# Binder mutations at a helical face of an archaeal Fe-S cluster protein

The target is an Fe-S cluster protein from Archaea, or possibly one domain of it.

Target sequence: MFVERVEQVLPCFADPWKIRMIAYLNSPPDLKEMAEALDTRYCESLGVVLVRLGKREVNFFASGKVSIRMVNDIEEGKKLVNSLLAMIAHKQILKE

Its binding site is mostly helical and is addressed here by a 64-residue minibinder.

Starting binder sequence: NEGEELFKDYPELLKEILEMRAKAYKKERAKVAKRKGISFDQAMEESRQKFLGIIAKVAKAENN

Structure prediction before any mutation:
Amino acid sequence: MFVERVEQVLPCFADPWKIRMIAYLNSPPDLKEMAEALDTRYCESLGVVLVRLGKREVNFFASGKVSIRMVNDIEEGKKLVNSLLAMIAHKQILKE
Amino acid sequence: NEGEELFKDYPELLKEILEMRAKAYKKERAKVAKRKGISFDQAMEESRQKFLGIIAKVAKAENN
């Protein structure tokens, strides 16, 4: 599982040196498993897993859509998301 | 390390990701350390190396 494409890139209103972007994963995630692996909250009513890392914000949706905010550029956003996906994959390997 | 090299232009990002990972995996690594008869620090380092290997694999898949 990895970022397949980036659809939208816009400046952040609060900090014009930062961006917000929309990306799509190559496959739809299991949000419940994702929240468990990342030790974060699954908001079932909104259908989202939110991860905050410093000022950065990542929202994962069941469709495979990902919202990323407060990163410096597209490459940082992709590296952030792919690293979170690597944590999920690593956690799954650690299960017996 | 190939996984670390991917973050050469984003050192603060890597640092924050590794800190998040260390916090999330602390209890599991303590159990592994007891089971294997190794130190907690060795168990954490082992996990970190595997994680960076997975990051490298994901990056290769993304670029292909």
């Amino acid at each position: 599982m990895f970022v397949e494409r980036v659809e939208q890139v816009l400046p952040c209103f609060a900090d014009p040196w930062k961006i917000r972007m929309i990306a799509y994963l190559n496959s739809p995630p299991d949000l419940k498993e994702m929240a468990e692996a990342l030790d974060t909250r699954y908001c079932e009513s909104l259908g989202v897993v939110l991860v905050r890392l410093g000022k950065r914000e990542v929202n994962f949706f069941a469709s495979g859509k990902v919202s990323i905010r407060m990163v410096n550029d597209i490459e940082e956003g992709k590296k952030l998301v792919n690293s979170l996906l690597a944590m999920i994959a690593h956690k799954q390997i650690l299960k017996e | 390390n190939e996984g670390e090299e991917l973050f050469k232009d984003y050192p603060e990002l890597l640092k924050e990701i590794l800190e998040m990972r260390a916090k999330a995996y602390k209890k599991e690594r303590a159990k592994v350390a007891k089971r294997k008869g190794i130190s907690f620090d060795q168990a954490m380092e082992e996990s970190r190396q595997k994680f960076l290997g997975i990051i490298a694999k994901v990056a290769k898949a993304e670029n292909n």

The site runs along target Glu75 to Lys95, flanked by strand residues Val51, Leu53 and Arg56 and loop residues such as Phe2. All structures and binding outcomes are computer predictions, not measurements. Each step mutates the current lead, the best-ranked binder so far, and only improvements carry forward.

## Step 1: E16W

E16W is flagged as probably binding far more loosely than the starting design. Binder Glu16 rests against target Leu53 and forms a salt bridge with Arg56, whereas the variant cannot be placed reliably. Lost charge pairing, added bulk or both may be responsible.

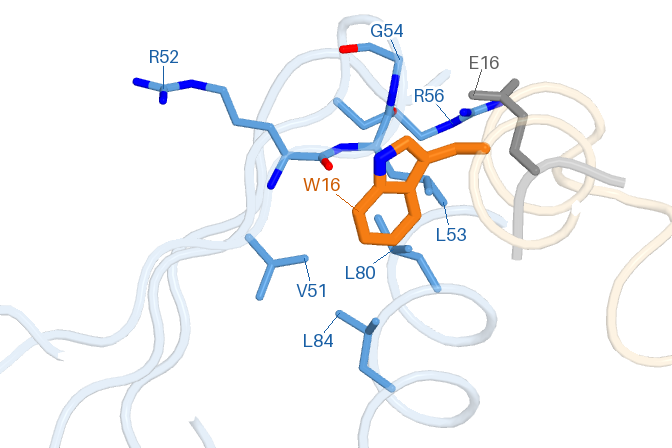
E16W overlaid on the earlier pose near target Leu53 and Arg56, with the old side chain gray, the new one orange and target residues blue. Throughout, dashed lines are the polar contacts of just the one model drawn; a bond that most other predictions lack is treated as absent in the text.

## Step 2: L13E, E16D, F51D, I54V

L13E, E16D, F51D and I54V leave a much weaker predicted binder, with no dependable pose. Binder Leu13 ordinarily meets target Leu80, and binder Phe51 covers target Ala86, Met87 and His90. Burying carboxylates there is probably costly, although no mutation is isolated.

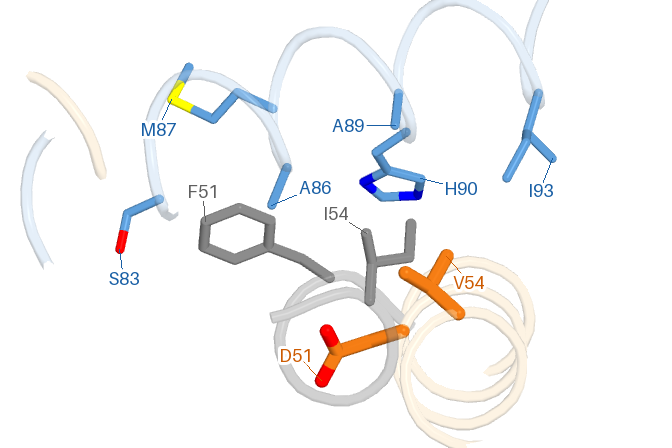
F51D and I54V on the earlier pose, beside target Ala86, Met87 and His90.

## Step 3: F51H

In the F51H variant, the modelled interaction is greatly weakened. No convincing complex emerges. Histidine retains a ring but is smaller and more polar, which plausibly suits target Ala86 and Met87 poorly.

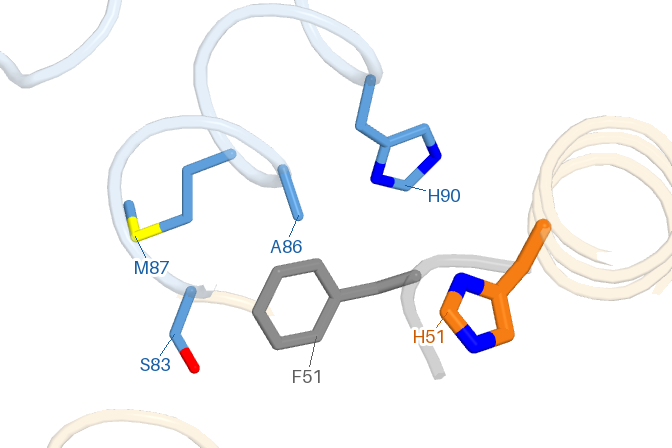
F51H superimposed on the earlier pose, facing target Ala86, Met87 and His90.

## Step 4: F7Y, L13I, R35K, E62M

With F7Y, L13I, R35K and E62M, predicted recognition of the target is poorer. Binder Tyr7 adds a hydrogen bond to the target Lys79 backbone, binder Ile13 exchanges target Lys79 for Glu76, and position 35 still makes no lasting contact. Binder Met62 gives up a salt bridge to target Lys78 and a hydrogen bond to Asn82, losses that may outweigh the gains.

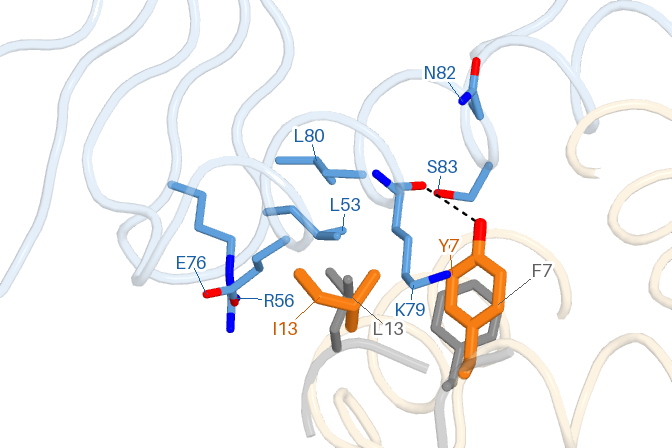
L13I and F7Y near target Arg56, Glu76, Lys79 and Leu80.

## Step 5: L6Y, I17F, M20F, F51H

The binder with L6Y, I17F, M20F and F51H is a weaker predicted hit than the current lead. The pose shifts: binder Phe17 reaches target Leu53 and Met87, but binder Phe20 loses target Leu38, and binder His51 has no stable partner. The setback is smaller than with F51H alone, suggesting that the other mutations together partly compensate.

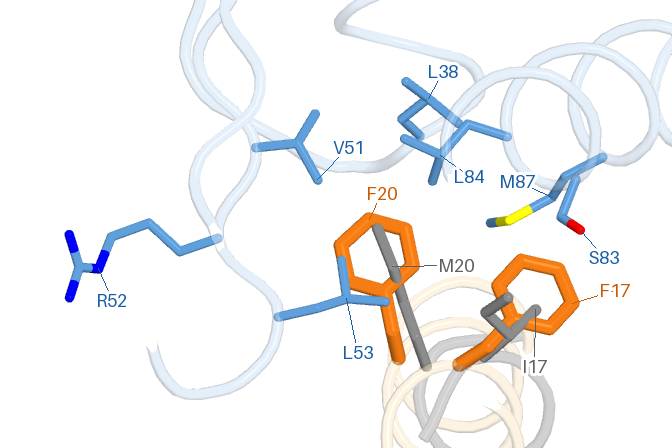
M20F and I17F among target Val51, Leu53, Leu84 and Met87.

## Step 6: E12D

With E12D in place, the target is predicted to be engaged about as well as by the current lead. Either acid only grazes target Arg56, so side-chain length appears to matter little here. The mutation is not retained.

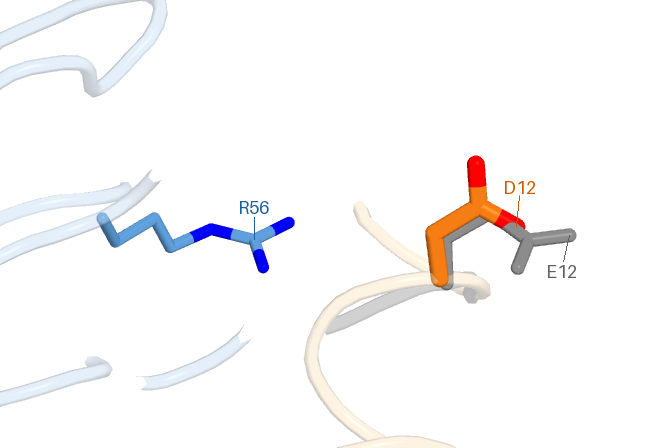
E12D beside target Arg56.

## Step 7: R21E, A61Q

R21E with A61Q is flagged as probably far looser than the current lead. Binder Arg21 and Ala61 lie against target Met87 and Phe2, respectively, and the variant has no reliable placement. An acid beside target Met87 may be unfavorable, but the two effects cannot be separated.

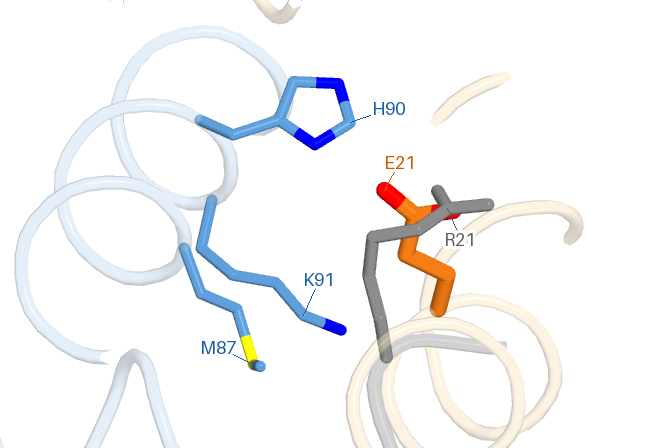
R21E near target Met87, His90 and Lys91.

## Step 8: I17Q

I17Q is expected to leave the binder much weaker. Binder Ile17 sits against target Ser83, between the binder's nonpolar Leu13 and Met20. The variant finds no credible pose, perhaps because an amide interrupts this hydrophobic stripe.

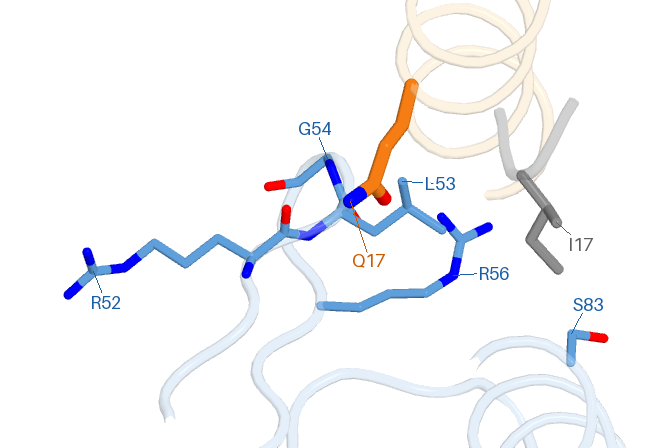
I17Q on the earlier pose, near target Leu53 and Ser83.

## Step 9: K50Q, I54V

In the variant with K50Q and I54V, the computed interaction is greatly strengthened. Binder Gln50 gives up lysine's contact with target Ile93 but gains a hydrogen bond to His90. Binder Val54 keeps target Ala86 and His90 while releasing Ala89, and binder Ile55 and Val58 now also reach target Ala86.

The new bond and a closer fit around the small alanine could both contribute. Both mutations carry forward in the current lead.

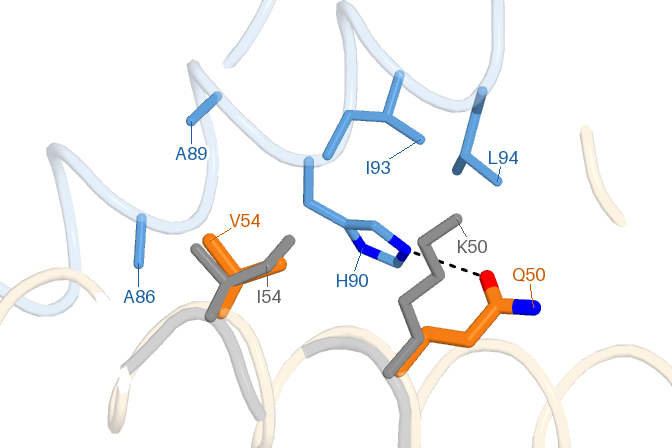
I54V and K50Q opposite target Ala86, Ala89, His90 and Ile93.

## Step 10: L13D, S47Y, A61W, E62Y

With L13D, S47Y, A61W and E62Y, modelled recognition is far poorer, and the binding geometry is unresolved. The set puts a charge by target Leu80 and large rings near Phe2 and His90. Either charge burial or crowding could account for the result.

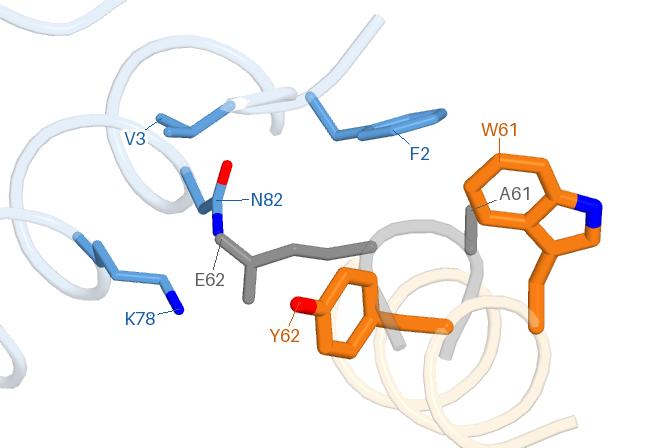
E62Y and A61W overlaid on the earlier pose by target Phe2 and Asn82.

## Step 11: Y25V, V58N

The binder with Y25V and V58N is a predicted hit comparable to the current lead. Binder Val25 loses tyrosine's hydrogen bonds to target Met87 and His90 and touches only Leu94. Binder Asn58 loses target Phe2 and Asn82 and merely brushes Ala86. The contacts do not explain this tolerance, and neither mutation is kept.

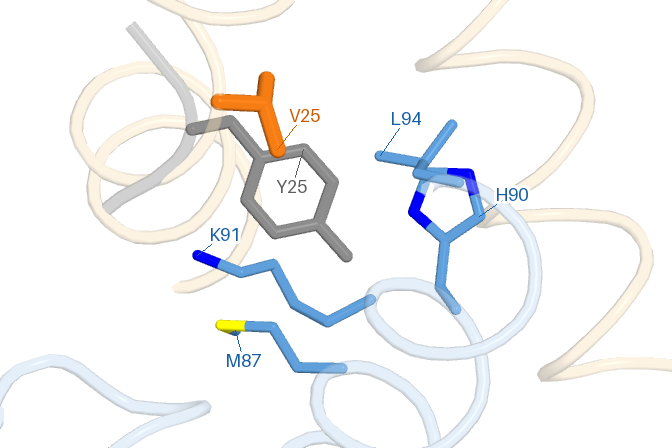
Y25V near target Met87, His90, Lys91 and Leu94.

## Step 12: Y25S, V32I, A61K, E62S

With Y25S, V32I, A61K and E62S in place, predicted engagement is better than with the current lead. Binder Ser62 keeps the hydrogen bond to target Asn82 and adds one to the Val3 backbone, while binder Lys61 stays on target Phe2. Binder Ser25 sheds tyrosine's contacts, Ile32 has no persistent partner, and binder Arg21 now hydrogen-bonds to target His90.

A short hydroxyl side chain may suit the target's N-terminal backbone, but individual contributions are unknown. All four mutations join the current lead.

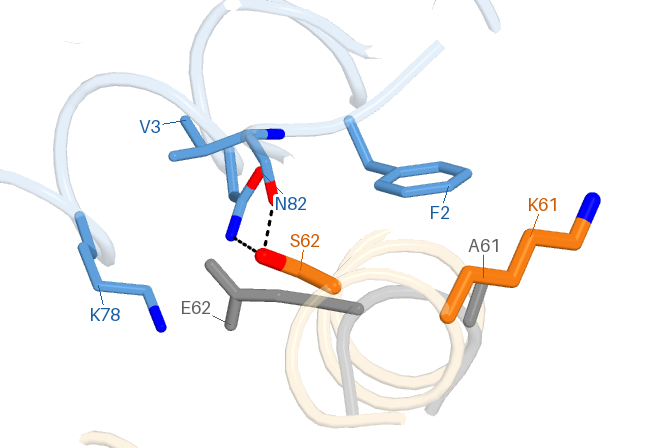
E62S and A61K beside target Phe2, Val3 and Asn82.

## Step 13: E16F, I17H

E16F with I17H is flagged as probably binding far more loosely, and no trustworthy pose results. The pair removes the acid that pairs with target Arg56 and sets a polar ring where isoleucine meets target Leu53, Ser83 and Met87. Either could be damaging, given steps 1 and 8.

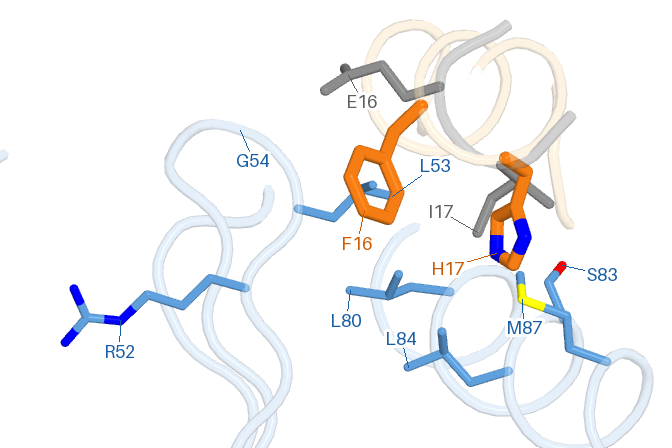
I17H and E16F on the earlier pose, near target Leu53, Ser83 and Met87.

## Step 14: Y10R, L13Q, I17V, K61Y

Y10R, L13Q, I17V and K61Y leave a far weaker predicted binder that cannot be positioned with confidence. In the current lead, binder Tyr10 hydrogen-bonds to target Asp73 and Glu75. Replacing it while thinning the nonpolar cover of target Leu53 and Leu80 may explain the decline.

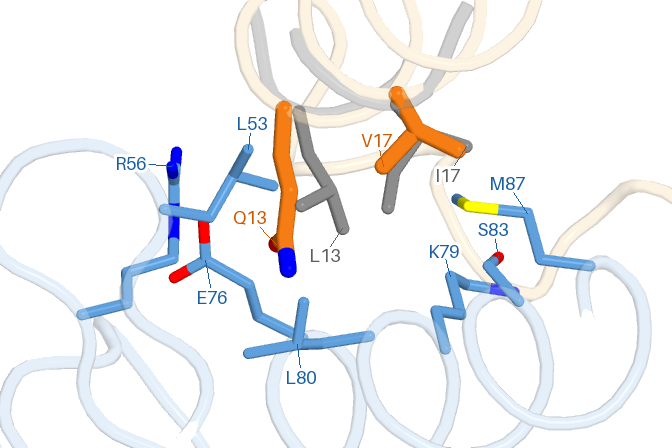
I17V and L13Q superimposed on the earlier pose by target Leu53 and Leu80.

## Step 15: R21Y

In the R21Y variant, the predicted interaction is sharply weakened. Binder Arg21 touches target Met87, hydrogen-bonds to His90 and pairs with Glu96, while the variant lacks a well-defined pose. Lost polar contacts or a poorly fitting rigid ring are possible causes.

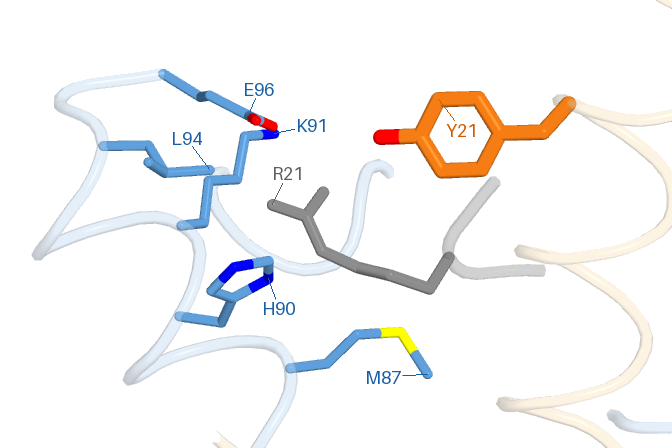
R21Y on the earlier pose, among target Met87, His90 and Glu96.

## Step 16: R21S

In the R21S variant, computed recognition is better. Binder Ser21 retains only target Met87. Elsewhere, binder Met20 regains target Val51, binder Glu28 reaches target Leu94, and the binder Ala24 backbone hydrogen-bonds to target Lys91.

Serine also forfeits arginine's polar contacts, so tyrosine's penalty more likely reflects its bulky ring. A small residue may let the helix settle closer. R21S enters the current lead.

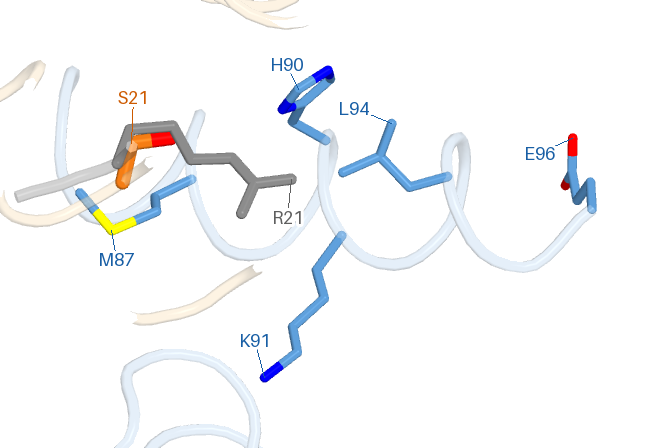
R21S near target Met87, His90, Lys91 and Leu94.

## Step 17: I17H, V58L

The binder with I17H and V58L is a much weaker predicted hit, without a reliable pose. Histidine again brings polarity beside target Leu53, while leucine may crowd target Phe2, Asn82 and Ala86. Neither effect is isolated, and the current lead stands.

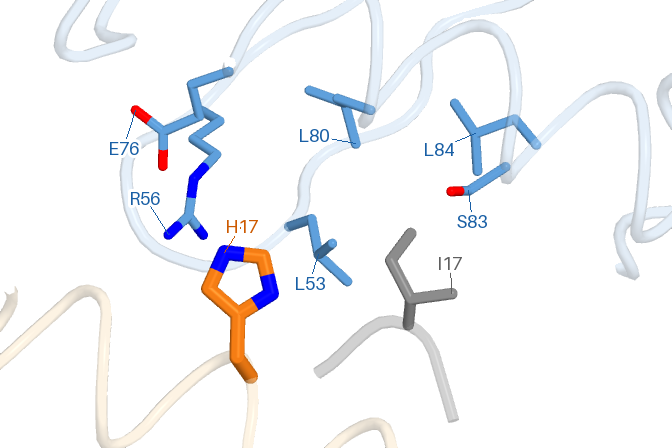
I17H overlaid on the earlier pose near target Leu53, Leu80 and Ser83.

## What the predictions favor

The best design is the step 16 variant, carrying R21S, Y25S, V32I, K50Q, I54V, A61K and E62S. Its interface is modelled confidently, and its predicted binding is far better than that of the starting design.

Final sequence: NEGEELFKDYPELLKEILEMSAKASKKERAKIAKRKGISFDQAMEESRQQFLGVIAKVAKKSNN

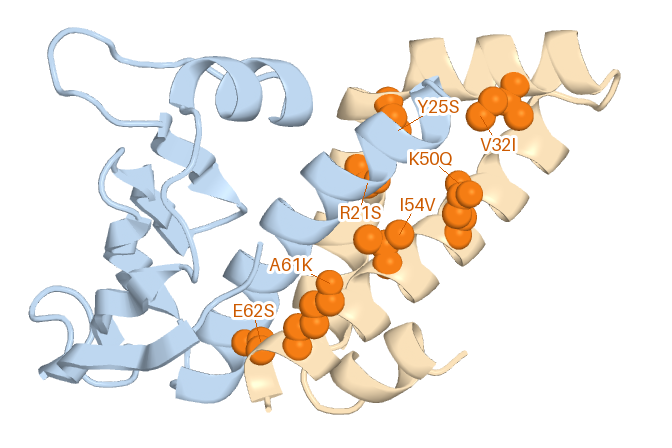
The final complex, with the target pale blue, the binder pale orange and side chains that differ from the start as orange spheres.

The predictions favor a nonpolar center, with binder Leu13, Ile17 and Met20 covering target Leu53, Leu80 and Leu84, and binder Phe51, Val54, Ile55 and Val58 surrounding target Ala86. Polar partners line the edges: binder Tyr10 for target Asp73, binder Glu16 for target Arg56, binder Gln50 for target His90, and binder Ser62 for target Val3 and Asn82. Single mutations support the choices at positions 16, 17, 21 and 51, whereas the others rest on combined mutations or contacts alone.

Binder position 21 does best with a small serine, and position 25 appears not to need an aromatic ring. The predictions disfavor polar residues at 17 and 51, and probably at 13, along with bulky aromatic residues at 16 and 21.